# Designing a minibinder against a bacterial GA module-containing protein

The target, a GA module-containing protein or possibly one domain of it: LQNADNRAVSDAEGIISATNNREMNPDTINQKASQVNSAKSALNGDEKFAAAKQTAKTDIGRLTDLNNAQRTAANAEVDQAPNLAAVTAAKNKATSLNTAMGNLKHALAEKDNTKRSVNYTDADQPKQQ

The starting design, an 83-residue minibinder: DDEDDDDKIALILILQAQQAQRIASRAEELIKMVAKVKKNRANGEEGEEEEEKDKEELKMMFKELDEALEEFEKLEKMLEEAQ

Predicted starting complex, target first:
Amino acid sequence: LQNADNRAVSDAEGIISATNNREMNPDTINQKASQVNSAKSALNGDEKFAAAKQTAKTDIGRLTDLNNAQRTAANAEVDQAPNLAAVTAAKNKATSLNTAMGNLKHALAEKDNTKRSVNYTDADQPKQQ
Amino acid sequence: DDEDDDDKIALILILQAQQAQRIASRAEELIKMVAKVKKNRANGEEGEEEEEKDKEELKMMFKELDEALEEFEKLEKMLEEAQ
Repeated sequence: LQNADNRAVSDAEGIISATNNREMNPDTINQKASQVNSAKSALNGDEKFAAAKQTAKTDIGRLTDLNNAQRTAANAEVDQAPNLAAVTAAKNKATSLNTAMGNLKHALAEKDNTKRSVNYTDADQPKQQ
Repeated sequence: DDEDDDDKIALILILQAQQAQRIASRAEELIKMVAKVKKNRANGEEGEEEEEKDKEELKMMFKELDEALEEFEKLEKMLEEAQ
């Protein structure tokens, strides 16, 4: 990408230089202009993709119920994403896991409270003679 | 290859989410069952056979929940090892 950006700048400078000395034919000028526009579009797309990855990792960093292994894996999945759709899928997966982990944590706390209830369920409690 | 490892990690995260949600749902069912048993005991509703059946079901539900948590823990170890 950086090489394509440098090439687009060099191609534009070549056109400017030819114009100053003597104009080349219109087909050559149009071809160089098209190459510059294509390189600019490619650069903008890559910047948008990198920004999407960073946004997704920031969003994942704000999730409060992932453990360290899960957070590391979610960030890696974003980093390895080959396209915008994969970035979105990785973020959605991490968000769904975070919700499930929050539900799990709440459920475990409720299970512990329920088990401490003296009169629930343990038919084998000797205290109840 | 390295892409196979990344695919494995991504799959484990999906499985963890599914298993965590399954555990949470079963815990909610367990809480409802405990509330039922407490209500029946407080009301003095006597069906001793029904109360014993409910206690056995509750014991099984606790056991099943503990087993599901062990499976989740296995997924966590797999995730740690894949990284």

The site is an almost entirely helical surface, running from target N67 to about D122. Binder helix 1 lies along it from Q80 and K93 to S117, while helix 2 runs back from K111 toward N67 and A69.

All structures and effects on binding here come from computation, not experiment. Each design is compared with the current lead, initially the starting sequence.

## A17→E

With A17→E, in helix 1, predicted affinity is far lower. The alanine rests against target L97, and the mutant cannot be placed reliably. A larger, charged side chain probably fits poorly against this nonpolar neighbour.

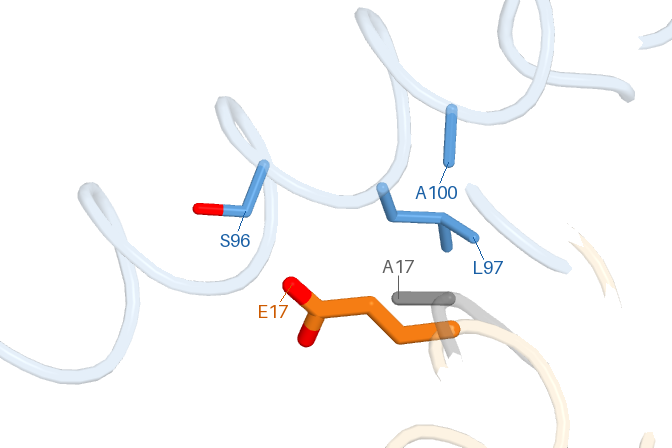
A17→E is overlaid on the earlier pose near target S96, L97 and A100, with the old side chain gray, the new one orange and target residues blue. Throughout, dashed lines are the polar contacts of just the one model drawn; the text follows the consensus of the predictions, so the two can differ.

## L69→K

The helix 2 mutation L69→K ranks far lower. Leucine contacts target L108, whereas lysine yields no dependable model of the complex. Target K111 is nearby, so repulsion between like charges is a plausible cause.

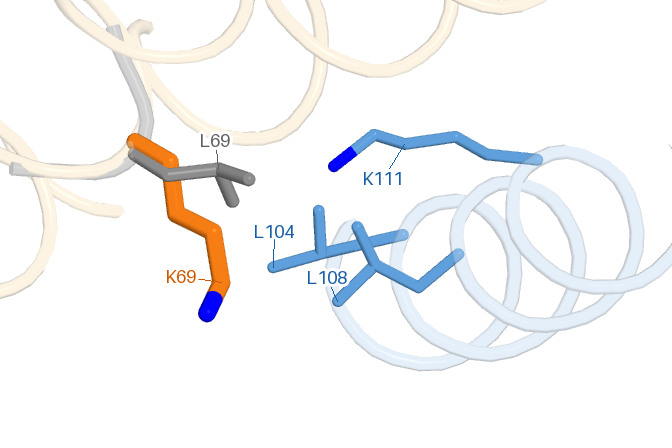
L69→K is overlaid on the earlier pose near target L104, L108 and K111.

## L65→I

L65→I, also in helix 2, is expected to enhance affinity and becomes the current lead. Both isomers lie against target K111. Elsewhere, binder L13 gains contact with target L97, and binder Q83 gains a hydrogen bond to the backbone of target A73. The branching of isoleucine may subtly change how the helices settle.

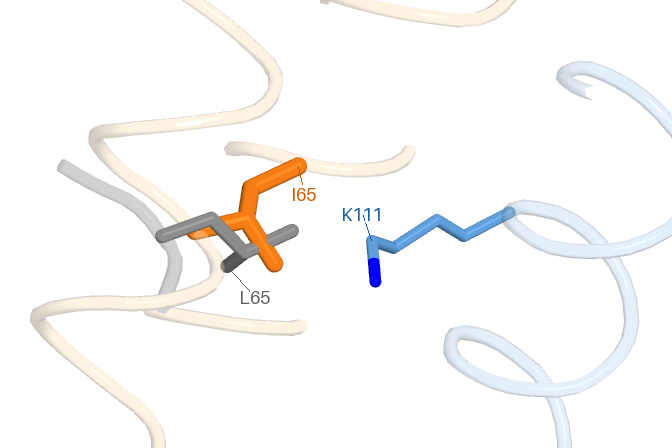
L65→I is shown beside target K111.

## K38→Q

K38→Q leaves predicted affinity about the same, and the lead stands. This helix 1 lysine donates a hydrogen bond to target S117, while the shorter glutamine only grazes S117 and V118. That bond apparently contributes little.

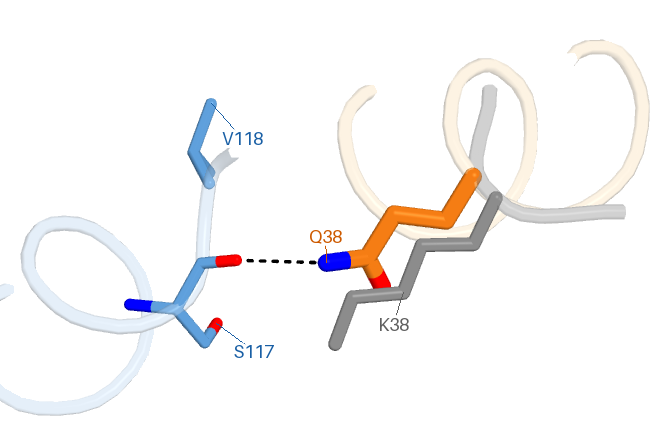
K38→Q is shown with target S117 and V118.

## I31→Y

The predicted effect of I31→Y, in helix 1, is strongly negative. Isoleucine leans on target E110, but with tyrosine the binder's position becomes uncertain. The broad, rigid ring may not fit here.

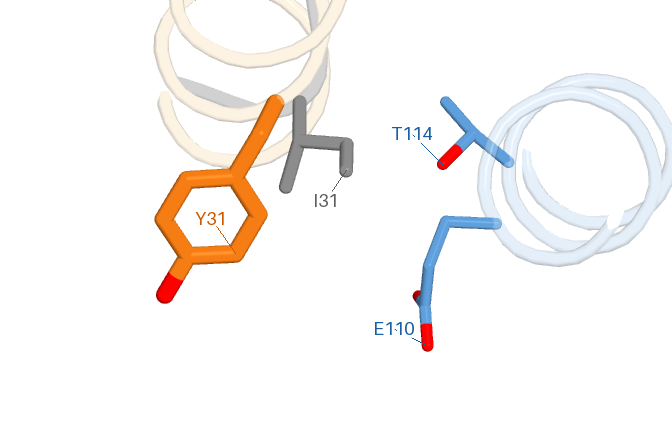
I31→Y is overlaid on the earlier pose near target E110 and T114.

## L79→F

L79→F is expected to be a much weaker binder. Near the end of helix 2, leucine nestles against target A69 and Q70. Phenylalanine gives no trustworthy complex despite being hydrophobic too, which points to size or shape as the problem.

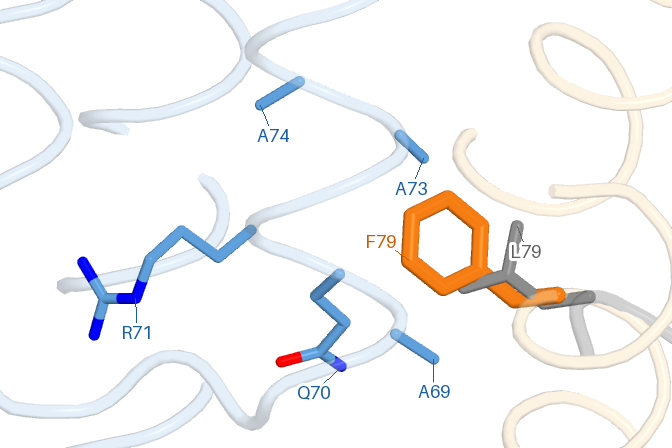
L79→F is overlaid on the earlier pose near target A69, Q70 and A73.

## L69→E

L69→E ranks higher and joins I65 in the current lead. Glutamate keeps the contact that leucine makes with target L108 and adds a salt bridge to target K111. Its methylene groups can cover a nonpolar neighbour while its carboxylate reaches the lysine. Together with the result for L69→K, this suggests that the sign of the charge matters here.

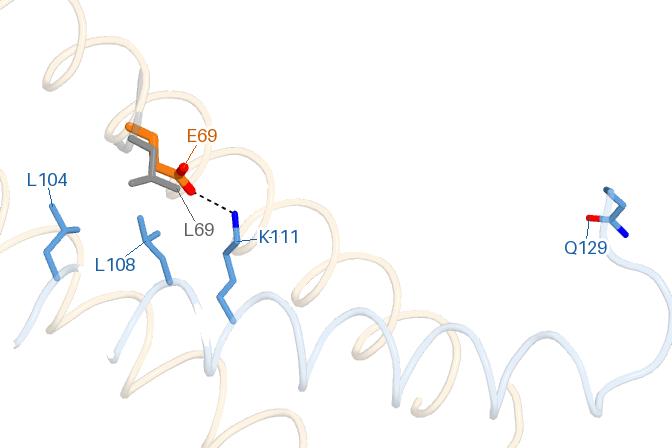
L69→E is shown with target L104, L108 and K111.

## Q16→E

Q16→E, in helix 1, has essentially no predicted effect and is not kept. Glutamate preserves the hydrogen bond to target Q70 but loses glutamine's packing against it. Meanwhile binder D6 gains contact with target Q80, and binder E76 forms a hydrogen bond to Q70. These changes may offset one another.

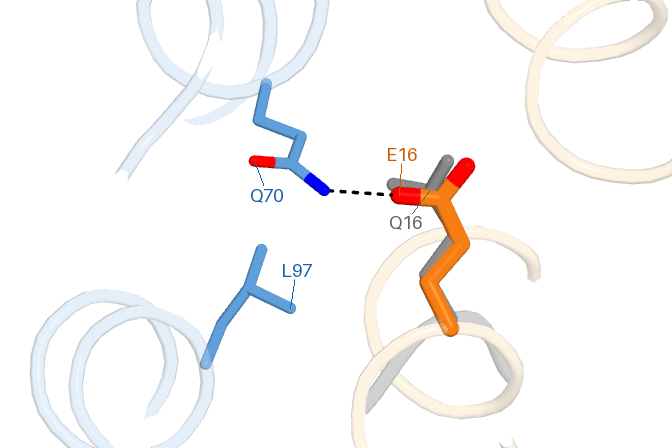
Q16→E is shown with target Q70 and L97.

## A27→V

Predicted affinity is higher with A27→V, which is carried forward alongside I65 and E69. This helix 1 alanine touches only target A107, while valine reaches K111 as well. The two extra methyl groups probably fill spare room beside the nonpolar stem of the lysine.

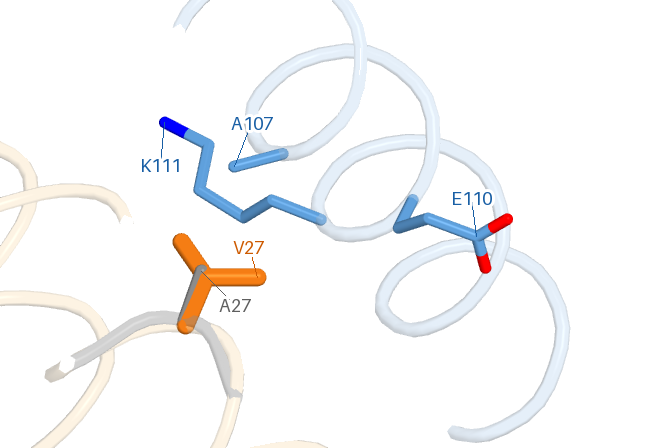
A27→V is shown with target A107, E110 and K111.

## Q16→R

Q16→R is expected to reduce affinity sharply. Glutamine packs against target Q70 and hydrogen-bonds to it, but arginine leaves the complex without a reliable arrangement. Since the similarly sized glutamate is tolerated, arginine's length or positive charge may be responsible.

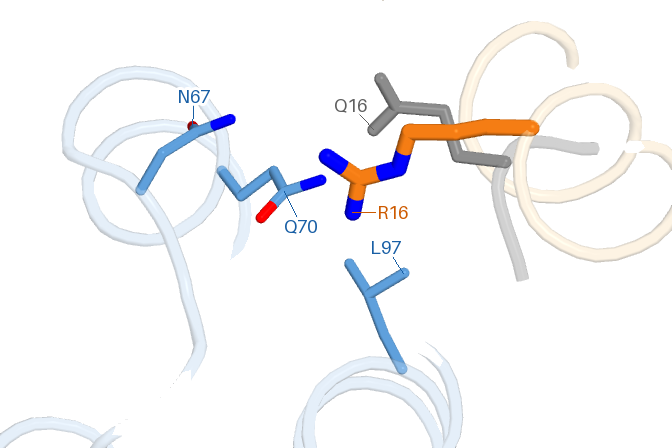
Q16→R is overlaid on the earlier pose near target N67, Q70 and L97.

## Q83→N

Q83→N ranks level with the lead, which is retained. The C-terminal glutamine, just past helix 2, hydrogen-bonds to the backbone of target A69 and A73 and touches T72 and A73. The shorter asparagine keeps only the A69 bond and the T72 contact. Binder L79 now meets A73, perhaps compensating.

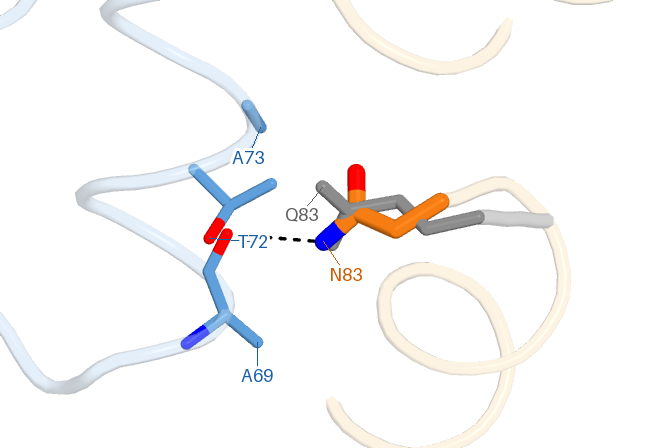
Q83→N is shown with target A69, T72 and A73.

## E51→R

For E51→R, in helix 2, the predicted effect is neutral, so glutamate stays. It has no consistent contact with the target, whereas arginine reaches target Q125 with a hydrogen bond. At the rim of an interface, competition from water can leave such a bond worth little.

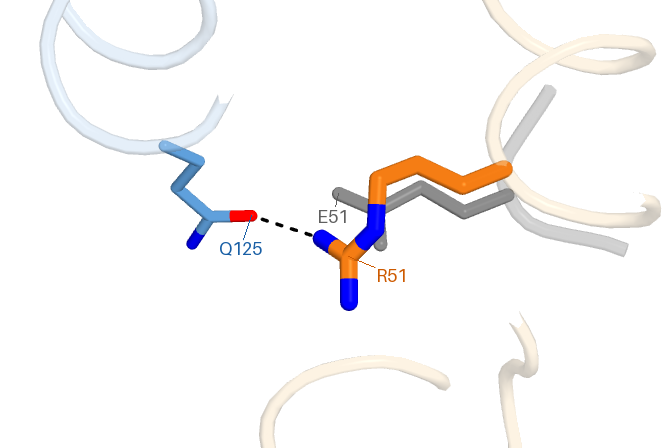
E51→R is shown with target Q125.

## V27→D

V27→D ranks far below the lead. Valine's contacts with target A107 and K111 give way to an uncertain binding mode. Although K111 offers a positive charge, aspartate would lie close to target E110 and probably be partly buried. It also suits a helix poorly. Both alanine and valine fare much better, suggesting a nonpolar position.

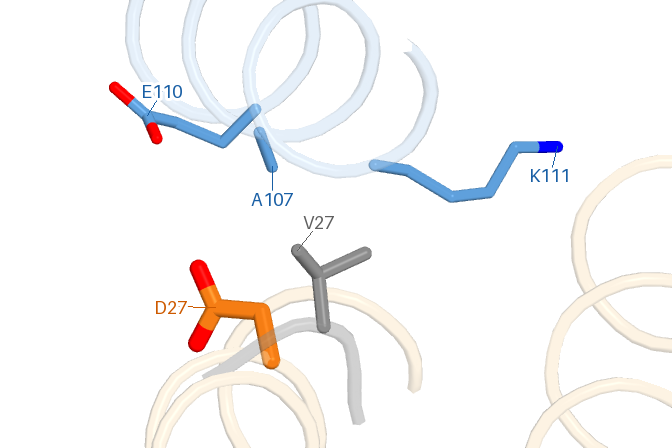
V27→D is overlaid on the earlier pose near target A107, E110 and K111.

## E76→N

Predicted affinity hardly moves with E76→N, and the lead stays. Both side chains form a hydrogen bond from helix 2 to N67, in a target loop, so this contact does not seem to need a charge.

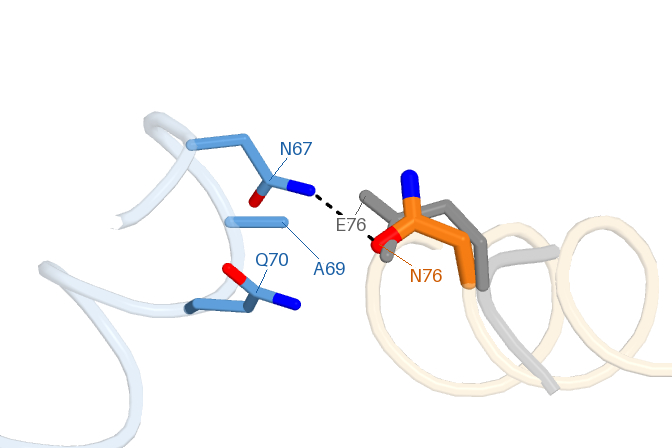
E76→N is shown with target N67, A69 and Q70.

## D2→E

D2→E ranks about the same and is set aside. At the start of helix 1, neither residue makes lasting contact with the target, and the charge is conserved.

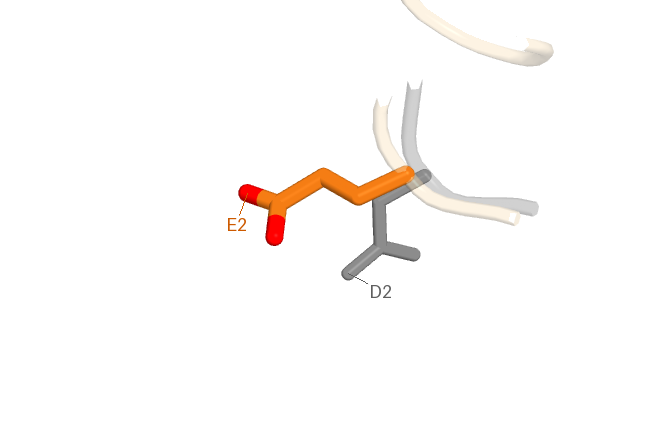
D2→E is shown with no target residue close enough to draw.

## E76→H

E76→H is expected to bind about as well as the lead and does not replace it. Histidine gives up the hydrogen bond to target N67 and merely brushes N67 and A69. Binder Q83 also loses its bond and packing with target A73. These interactions therefore look dispensable.

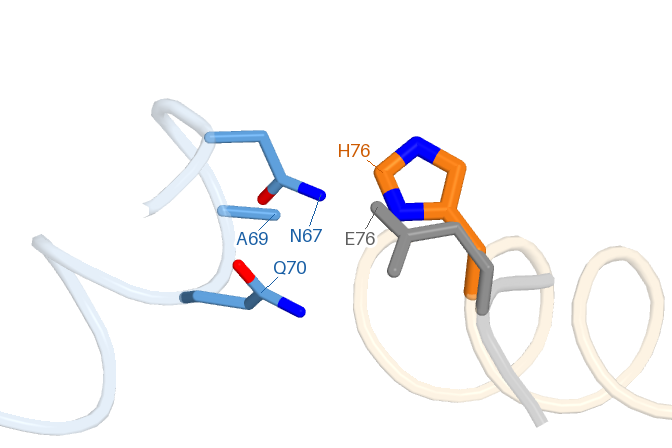
E76→H is shown with target N67, A69 and Q70.

## I65→Q

The predicted effect of I65→Q is negative. Glutamine still lies against target K111, and binder Q83 gains contact with target A69. However, binder L13 loses target L97, and Q83 loses its bond and packing with A73, undoing the gains seen with isoleucine. Because other designs lose the A73 contacts without penalty, the L97 contact or the greater polarity at position 65 is the likelier cause.

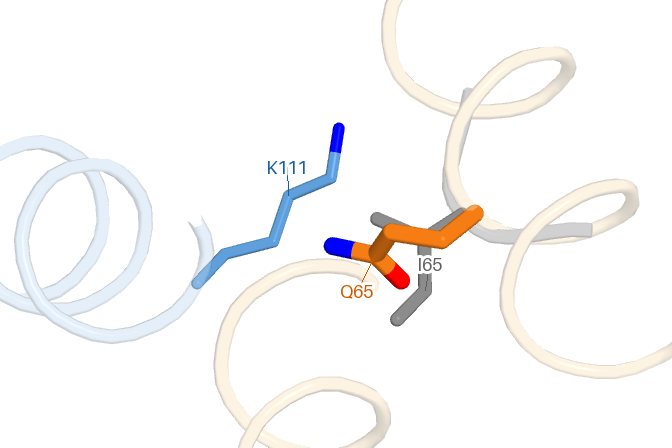
I65→Q is shown beside target K111.

## I31→R

I31→R makes little difference to predicted affinity, so isoleucine remains. Arginine only skims target E110, which isoleucine rests against, and forms no salt bridge despite the opposite charge. Its flexibility may let it bend away where tyrosine's ring cannot.

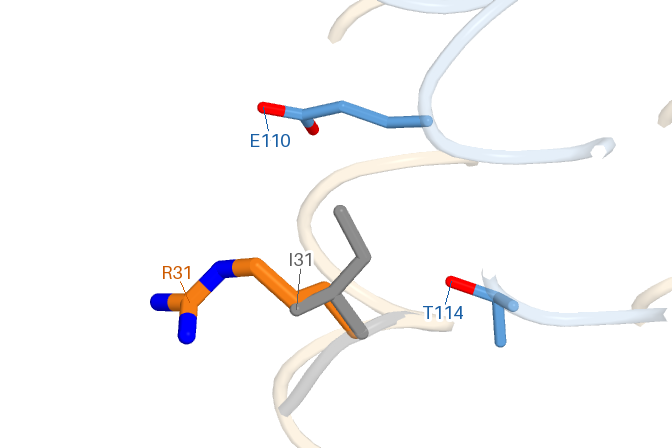
I31→R is shown with target E110 and T114.

## Q21→L

Q21→L ranks alongside the lead and is not adopted. In the lead, this helix 1 glutamine makes only glancing contact with target A100 and N103, while leucine sits firmly against both. The contacts do not explain why this brings no gain.

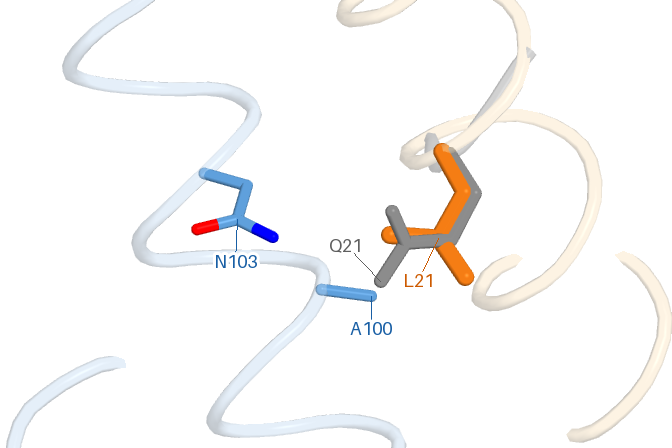
Q21→L is shown with target A100 and N103.

## The final design

The best design is A27→V + L65→I + L69→E. It ranks far higher than the start, and its interface is predicted with confidence.

Its sequence: DDEDDDDKIALILILQAQQAQRIASRVEELIKMVAKVKKNRANGEEGEEEEEKDKEELKMMFKEIDEAEEEFEKLEKMLEEAQ

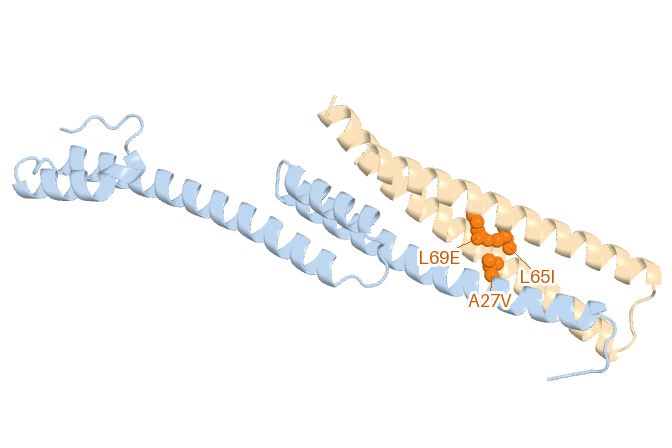
The final complex is shown with the target pale blue, the binder pale orange and the side chains that differ from the start as orange spheres.

## What this target wants from a binder

The predictions favor nonpolar contact along the middle of the site. Binder L13, A17, A20, I23 and F72 cover target L97, A100, M101 and L104, although only position 17 is tested among them.

All three retained mutations touch target K111, as do binder F62 and D66. Here the models prefer a small branched hydrophobe at binder position 27, isoleucine over leucine or glutamine at 65, and glutamate at 69, which joins D66 in pairing with the lysine.

Binder position 16 accepts glutamine or glutamate as a hydrogen-bonding partner for target Q70, and leucine suits position 79. Positions 2, 21, 38, 51, 76 and 83 tolerate the substitutions tried, and polar contacts gained or lost at the edges have little predicted effect.

The predictions argue against acidic residues at binder positions 17 and 27, aromatic rings at 31 and 79, arginine at 16, and lysine at 69, next to the target's own K111.